# Nanobody design against a Bacteroidales DUF4286 protein

The starting design was a nanobody modelled with all three CDR loops against the helices and strands of a DUF4286 domain-containing protein from Bacteroidales. All structures and binding effects here came from computation, not experiment.

Target: MFIFAIEIAEKKNKKTPQMIVFNTTFHVDAALHEEFVDYMLEVFIPIATRSGLLTSPRLSRVFGEEGEEGYSYAMEFTAADLATLEQWNNEESNRVVTPLLEKFREKVAGFSTVMQTISY

Starting nanobody: QVKLQQSGGGLVQPGGSLRLSCAASESLNINTIMGWYRQAPGNQRELVATISYFGYKNYADSVKGRFTISRDNAKNTVYLQMNNLEPGDTAVYYCNLEITGFSGGSDNYWGQGTQVTVSS

Folding the sequences together gives this model.
């Protein structure tokens, strides 16, 4: 019983990997939203994940915007931890951001949010 | 240590235009926000405009429609295009770089300031 309780306490005390979700919400001109989606799937995601530092890409349409012409999309990635996201940001991020902004210019703009998963 | 080098500014007549530039000494990435603030004599420094790494822009109400912020991430440079200048735009303009650490906290860096004077 005592050895079993120690093993349970050690398992409970082990740091559960907390995954980092890196999300960028893009606002896209209505005339270009289909081209934007194709670009994100065919170009942005493959380049963003090539190093393996970011994984689990998910592109989602964001509903509920009012009064504005255009579409919103959430582009999510997972990183193992903050250090991994920082490494990707330092080594890789310009390879995806610069071509995106050059292609779409003022018709696309984004804002990024970094989140940490909460485990049950 | 990041350094910000500003250029532009000067004396113009009402209705005139100026373009301000601010170059950062280091590469910028997704956790940076660049912006412009201004301070007239006797006043507190006030926000003029900001831009995220992915191009999300924010403007003070007093300059909307007249000023345009942009950034060139490859050159680590932010610009402020100032059109239809008014005497009330007279101020020292400061470039700002905010770098937010992924684990919290932020560092702010300021340019040296440049005078913009609008008078007839």

Numbering is sequential along each chain, not an antibody scheme. In CDR1, Asn29, Ile30 and Asn31 all hydrogen-bonded to target Asn89. In CDR2, Phe54 lay against target Thr24, Phe26, Val97, Leu100 and Gly110, flanked by the binder's Tyr53 and Tyr56. In CDR3, Phe102 rested on target Leu85, Glu86, Asn89 and Val114.

Each step mutated the template, meaning the best design so far, and was compared with it.

## 1. Ile30 to Thr

Once Ile30 became Thr, the predicted interaction was preserved. The smaller, polar residue lost target Trp88 but kept Phe22 and added a hydrogen bond to Asn89, perhaps an even trade. The template stayed.

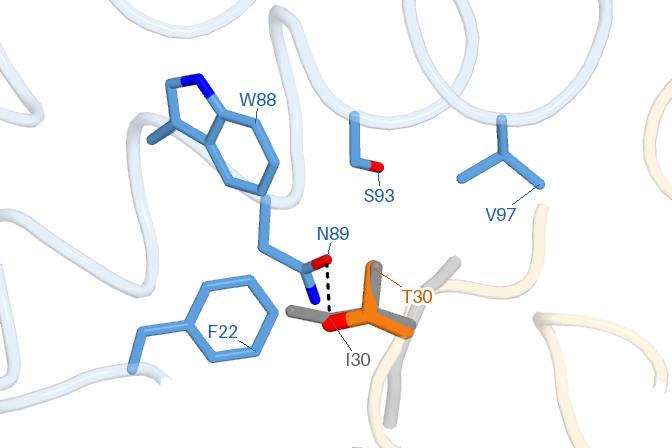
Ile30 to Thr near target Phe22, Trp88 and Asn89, with the old side chain gray, the new one orange and target residues blue. Dashes in these pictures mark polar contacts in a single prediction; the text follows the consensus of the predictions, so the two can differ.

## 2. Asn29 to Tyr

Asn29 to Tyr versus the template was predicted to be equivalent. Asn had hydrogen-bonded to target Asn89 and Asn90; Tyr packed against both and bonded only to Asn90. The position seemed to tolerate a ring without profiting, and the mutation was dropped.

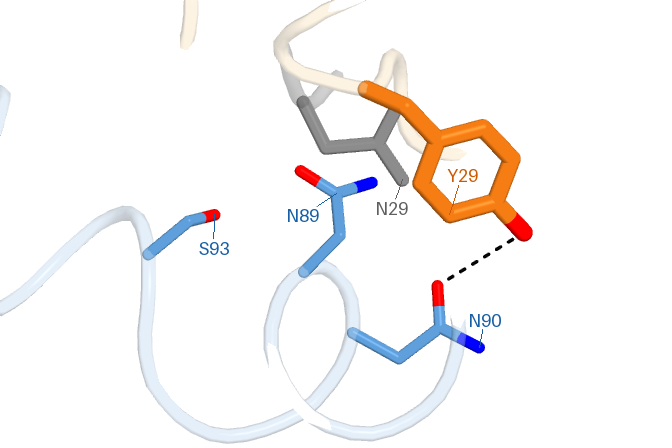
Asn29 to Tyr beside target Asn89 and Asn90.

## 3. Ile30 to Val and Tyr56 to Phe

Carrying Ile30 to Val and Tyr56 to Phe, the modelled complex appeared as stable as the template. The shorter Val30 lost target Trp88, while Phe56 added target Ala109 and Gly110 to the His27 and Phe111 that Tyr had touched. The template was unchanged.

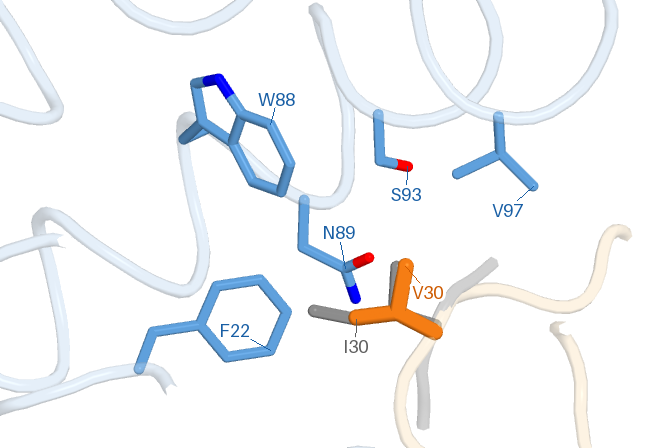
Ile30 to Val near target Phe22, Trp88 and Asn89.

## 4. Tyr53 to His, Phe54 to Ile and Ser103 to Val

With Tyr53 to His, Phe54 to Ile and Ser103 to Val, the predicted binding outlook was strongly negative. The variant could not be placed reliably and was discarded. Ser103 had only grazed target Leu82, so disturbing the two CDR2 rings was the likelier cause, though no mutation was isolated.

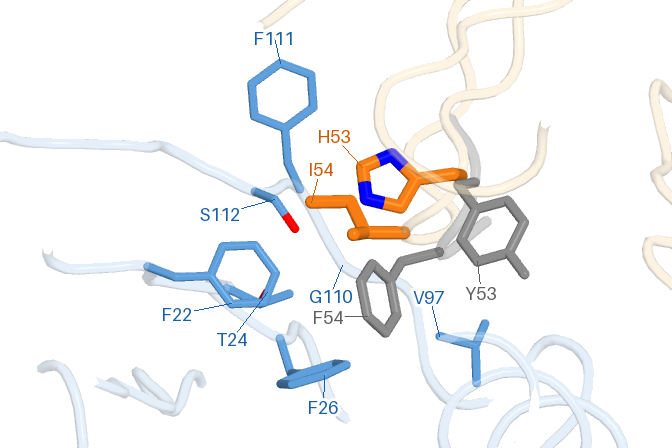
Phe54 to Ile and Tyr53 to His, overlaid on the template's pose, near target Thr24, Phe26, Val97 and Gly110.

## 5. Tyr53 to Leu

The Tyr53 to Leu variant was predicted to perform on par with the template. Leu kept the hydrophobic contact with target Val97 but could not make Tyr's hydrogen bond to target Asn94, which seemed dispensable here. Tyr was retained.

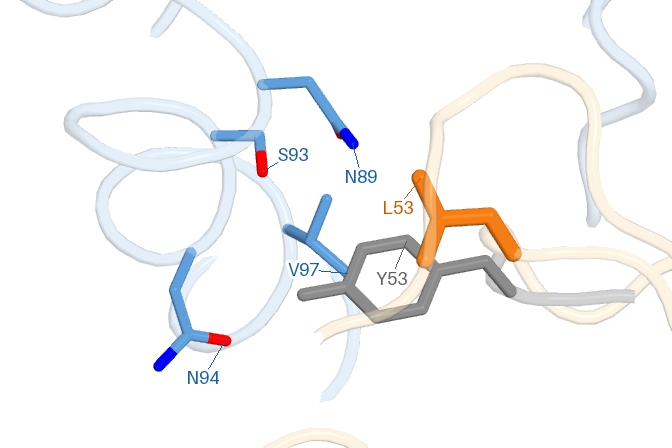
Tyr53 to Leu near target Asn94 and Val97.

## 6. Tyr53 to Gly

Tyr53 to Gly left the computed interaction essentially alone. Without a side chain, the position lost its bond to target Asn94 and only brushed Val97 and Leu101, suggesting that the ring carried little of this interface. The template stood.

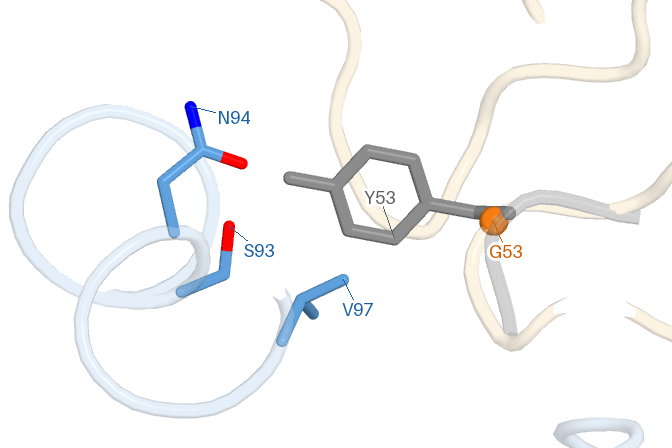
Tyr53 to Gly near target Ser93, Asn94 and Val97.

## 7. Asn29 to Gly, Glu98 to Lys and Gly101 to Arg

Once Asn29 became Gly, Glu98 became Lys and Gly101 became Arg, the predicted interaction was greatly strengthened. The contacts did not explain this well. Gly29 gave up the hydrogen bonds to target Asn89 and Asn90, and neither CDR3 position touched the target steadily before or after, though Phe54 gained target Phe22.

Altered loop shape or added positive charge may have helped, but no single mutation could be credited. All three entered the template.

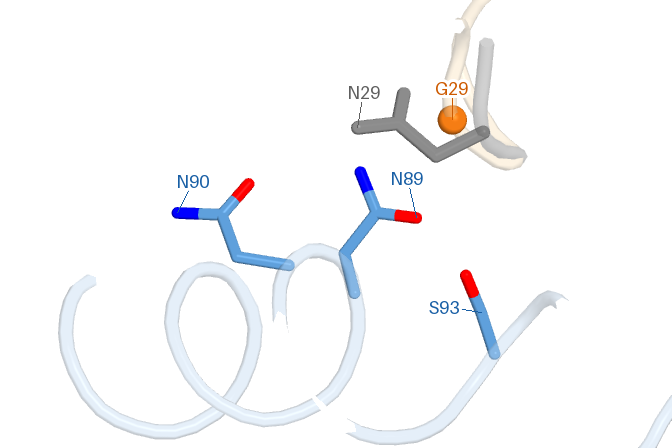
Asn29 to Gly beside target Asn89 and Asn90.

## 8. Phe54 to Leu and Tyr56 to Leu

Phe54 to Leu with Tyr56 to Leu was predicted to bind more weakly than the template. Leu54 kept target Val97 and the backbone bond to Gly110 but lost Phe22, Thr24, Phe26 and Ser112. Leu56 kept target Phe111 and lost His27. The smaller side chains probably covered the strands less well, and neither was kept.

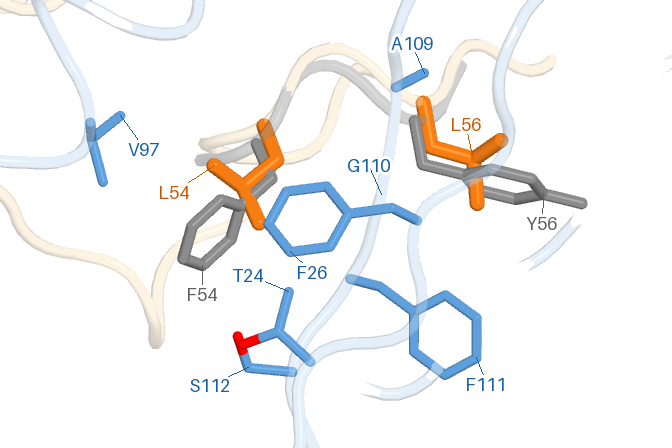
Phe54 to Leu and Tyr56 to Leu near target Thr24, Phe26, Val97 and Phe111.

## 9. Gly55 to Ser and Ser103 to Thr

Carrying Gly55 to Ser and Ser103 to Thr, the modelled complex appeared about as stable as before. Both positions remained peripheral, 55 near target Ala109 and Gly110, and 103 near target Leu82. A salt bridge from binder Lys57 to target Glu106 disappeared without evident net cost. The template was kept.

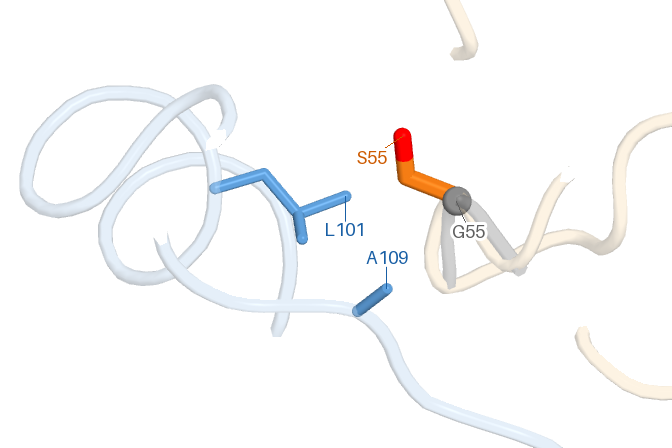
Gly55 to Ser near target Leu101 and Ala109.

## 10. Ile30 to Val and Asn108 to Asp

For Ile30 to Val with Asn108 to Asp, the predicted outlook was positive, and the pair joined the template. Val30 kept target Phe22 and the backbone bond to Asn89 but packed less extensively, and Phe54 lost target Phe22. CDR3 position 108 made no steady contact as either residue. The contacts thus left the gain unexplained, and neither mutation was tested alone.

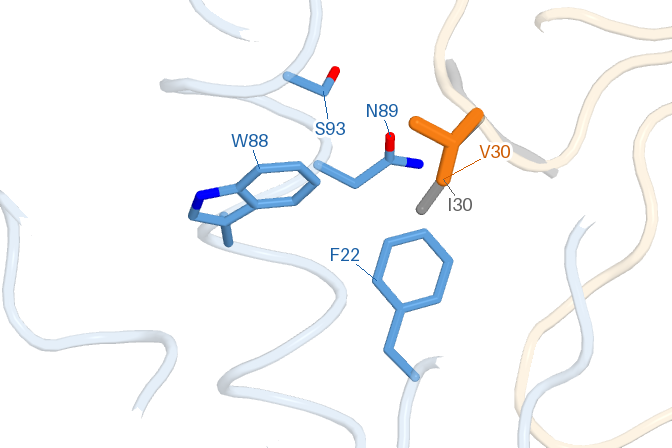
Ile30 to Val near target Phe22, Trp88, Asn89 and Ser93.

## 11. Asn31 to Tyr

The Asn31 to Tyr variant was predicted to perform far worse than the template. Tyr lost the hydrogen bond to target Asn89 and lay against Val114 instead. The pose shifted, breaking a bond from binder Ser27 to target Asn94 and separating Phe102 from target Asn89. The ring was probably too bulky for a spot suited to a small amide, so Asn stayed.

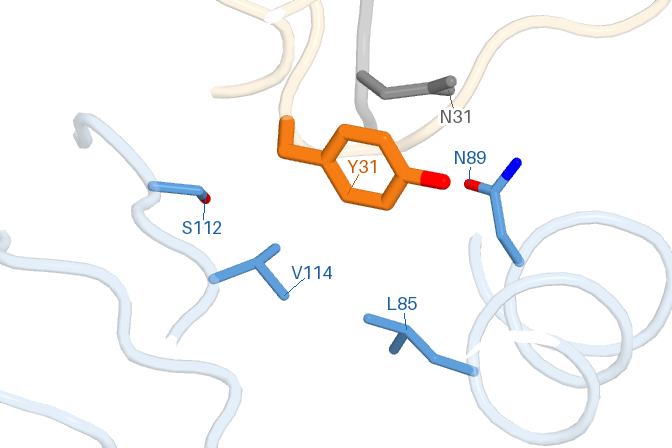
Asn31 to Tyr near target Leu85, Asn89 and Val114.

## 12. Tyr53 to Gln

Tyr53 to Gln weakened the predicted interaction and was rejected. Gln touched target Val97 without bonding to Asn94. Leu and Gly had lost that bond harmlessly, so its absence was not a sufficient explanation. A polar amide may sit poorly against the valine, or the newer template may have relied more on Tyr.

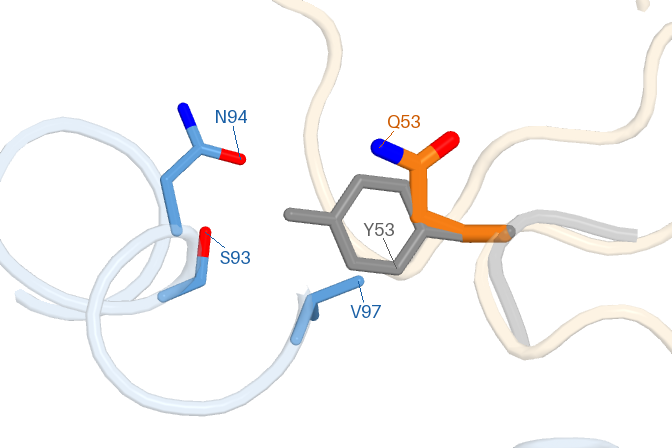
Tyr53 to Gln near target Ser93, Asn94 and Val97.

## 13. Ser52 to Gly

Once Ser52 became Gly, the predicted interaction was strengthened, and this variant became the template. Ser had hydrogen-bonded to the backbone of target Gly110, whereas Gly made no steady contact. However, Phe54 regained target Phe22, suggesting that extra room or flexibility in CDR2 let the ring settle better.

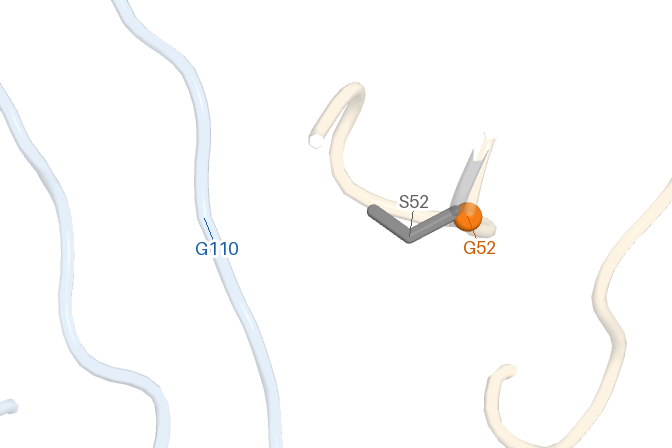
Ser52 to Gly beside target Gly110.

## 14. Asn31 to Asp, Tyr53 to Phe and Phe54 to Arg

Asn31 to Asp, Tyr53 to Phe and Phe54 to Arg together were predicted to be far weaker than the template. No dependable pose emerged, and none was kept. Arg would bring charge into a largely hydrophobic patch, while Asp31 and Phe53 lacked the donor groups available for target Asn89 and Asn94. Their separate effects were unknown.

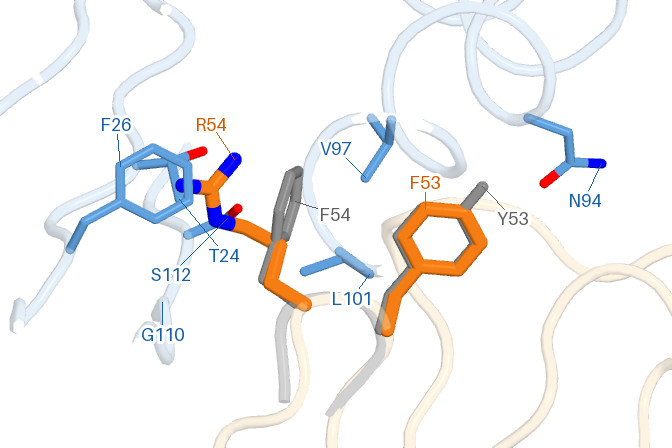
Phe54 to Arg and Tyr53 to Phe, overlaid on the template's pose, near target Phe26, Asn94 and Val97.

## 15. Tyr53 to Ala, Phe54 to Met and Gly55 to Leu

Carrying Tyr53 to Ala, Phe54 to Met and Gly55 to Leu, the modelled complex appeared much less stable. Ala53 lost the bond to target Asn94, Met54 lost target Phe22 and Ser112, and Leu55 pressed on target Leu101. Losing both rings while adding bulk at a glycine may have spoiled the loop's fit. The template stayed.

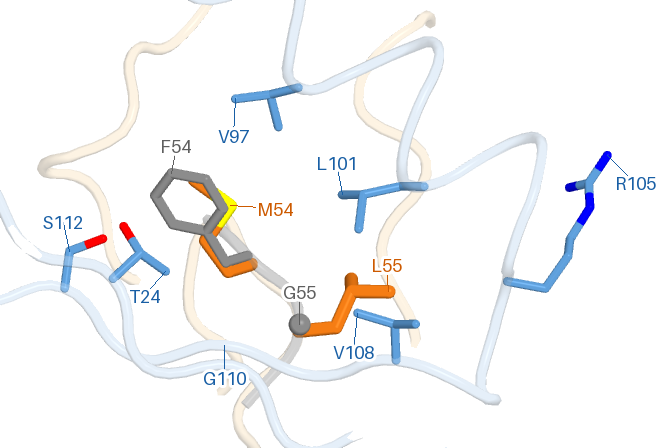
Phe54 to Met and Gly55 to Leu near target Thr24, Val97, Leu101 and Gly110.

## 16. Phe102 to Tyr

For Phe102 to Tyr, the predicted outlook was strongly negative. The ring kept target Leu85, Glu86 and Val114, but exchanged Asn89 for Leu82. The added hydroxyl found no hydrogen bond with the target and was probably costly among these hydrophobic side chains. Phe was retained.

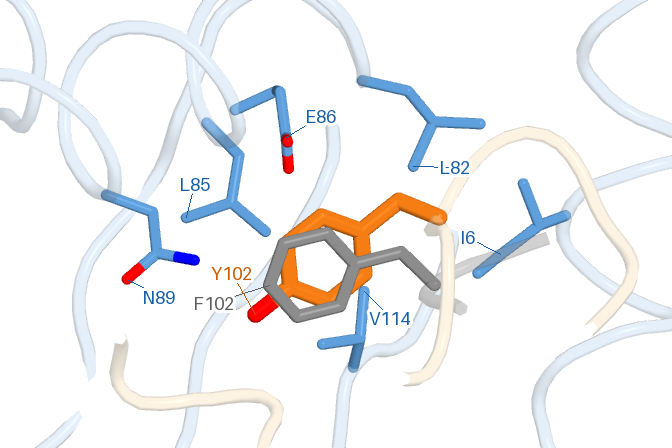
Phe102 to Tyr among target Leu82, Leu85, Glu86, Asn89 and Val114.

## 17. Asn31 to Asp, Phe54 to Met and Ser103 to Asn

The variant with Asn31 to Asp, Phe54 to Met and Ser103 to Asn was predicted to perform far worse. It had no reliable pose and was dropped. Position 103 had been peripheral, so losing the amide beside target Asn89 or the ring over the strands seemed more likely responsible.

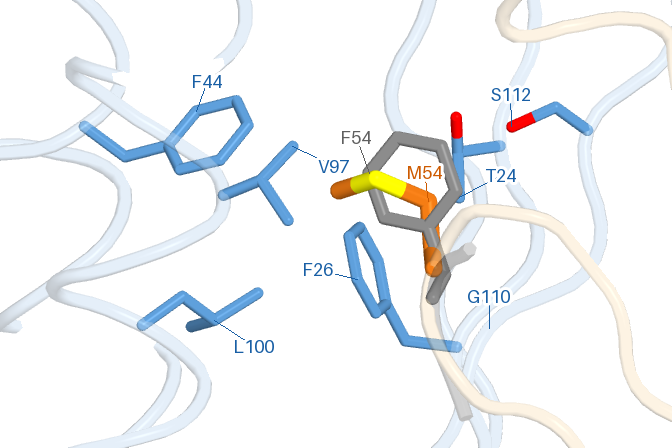
Phe54 to Met, shown with target Thr24, Phe26, Val97 and Gly110.

## The resulting design

The best design came from step 13 and carried Gly29, Val30, Gly52, Lys98, Arg101 and Asp108. It was predicted to bind far better than the start, with a confidently modelled interface.

Final nanobody: QVKLQQSGGGLVQPGGSLRLSCAASESLGVNTIMGWYRQAPGNQRELVATIGYFGYKNYADSVKGRFTISRDNAKNTVYLQMNNLEPGDTAVYYCNLKITRFSGGSDDYWGQGTQVTVSS

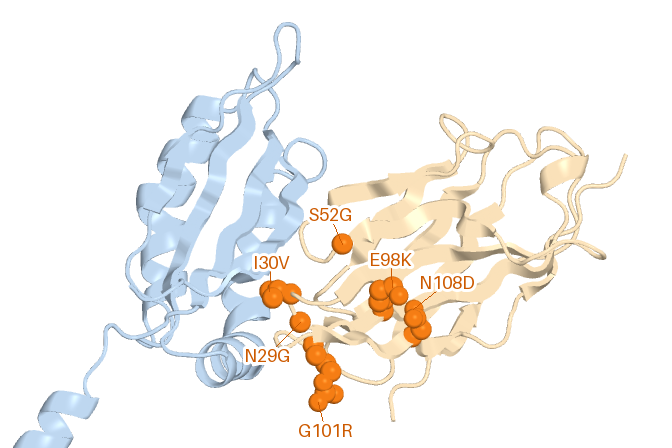
The final complex, with the target pale blue, the binder pale orange and side chains differing from the start as orange spheres.

## What the target wants

The predictions favored two phenylalanine anchors. Binder Phe54 covered target Phe22, Thr24, Phe26, Val97 and Ser112, with a backbone bond to Gly110. Every replacement fared worse, though always alongside other mutations. Binder Phe102 lay on target Leu85, Glu86, Asn89 and Val114, where even an added hydroxyl was costly.

In CDR1, they favored the small amide of Asn31 and the backbone of a compact residue at 30, both bonding to target Asn89. Binder Ser27, Leu28 and Tyr53 bonded to target Asn94, and Tyr56 rested on target Phe111. Gly was preferred to Ser at 52, despite a lost hydrogen bond. Gly29 and the charged CDR3 residues were supported only in combination.

The predictions argued against bulk at binder position 31, Gln at 53, Tyr at 102 and, less directly, nonaromatic residues at 54 or Asp at 31.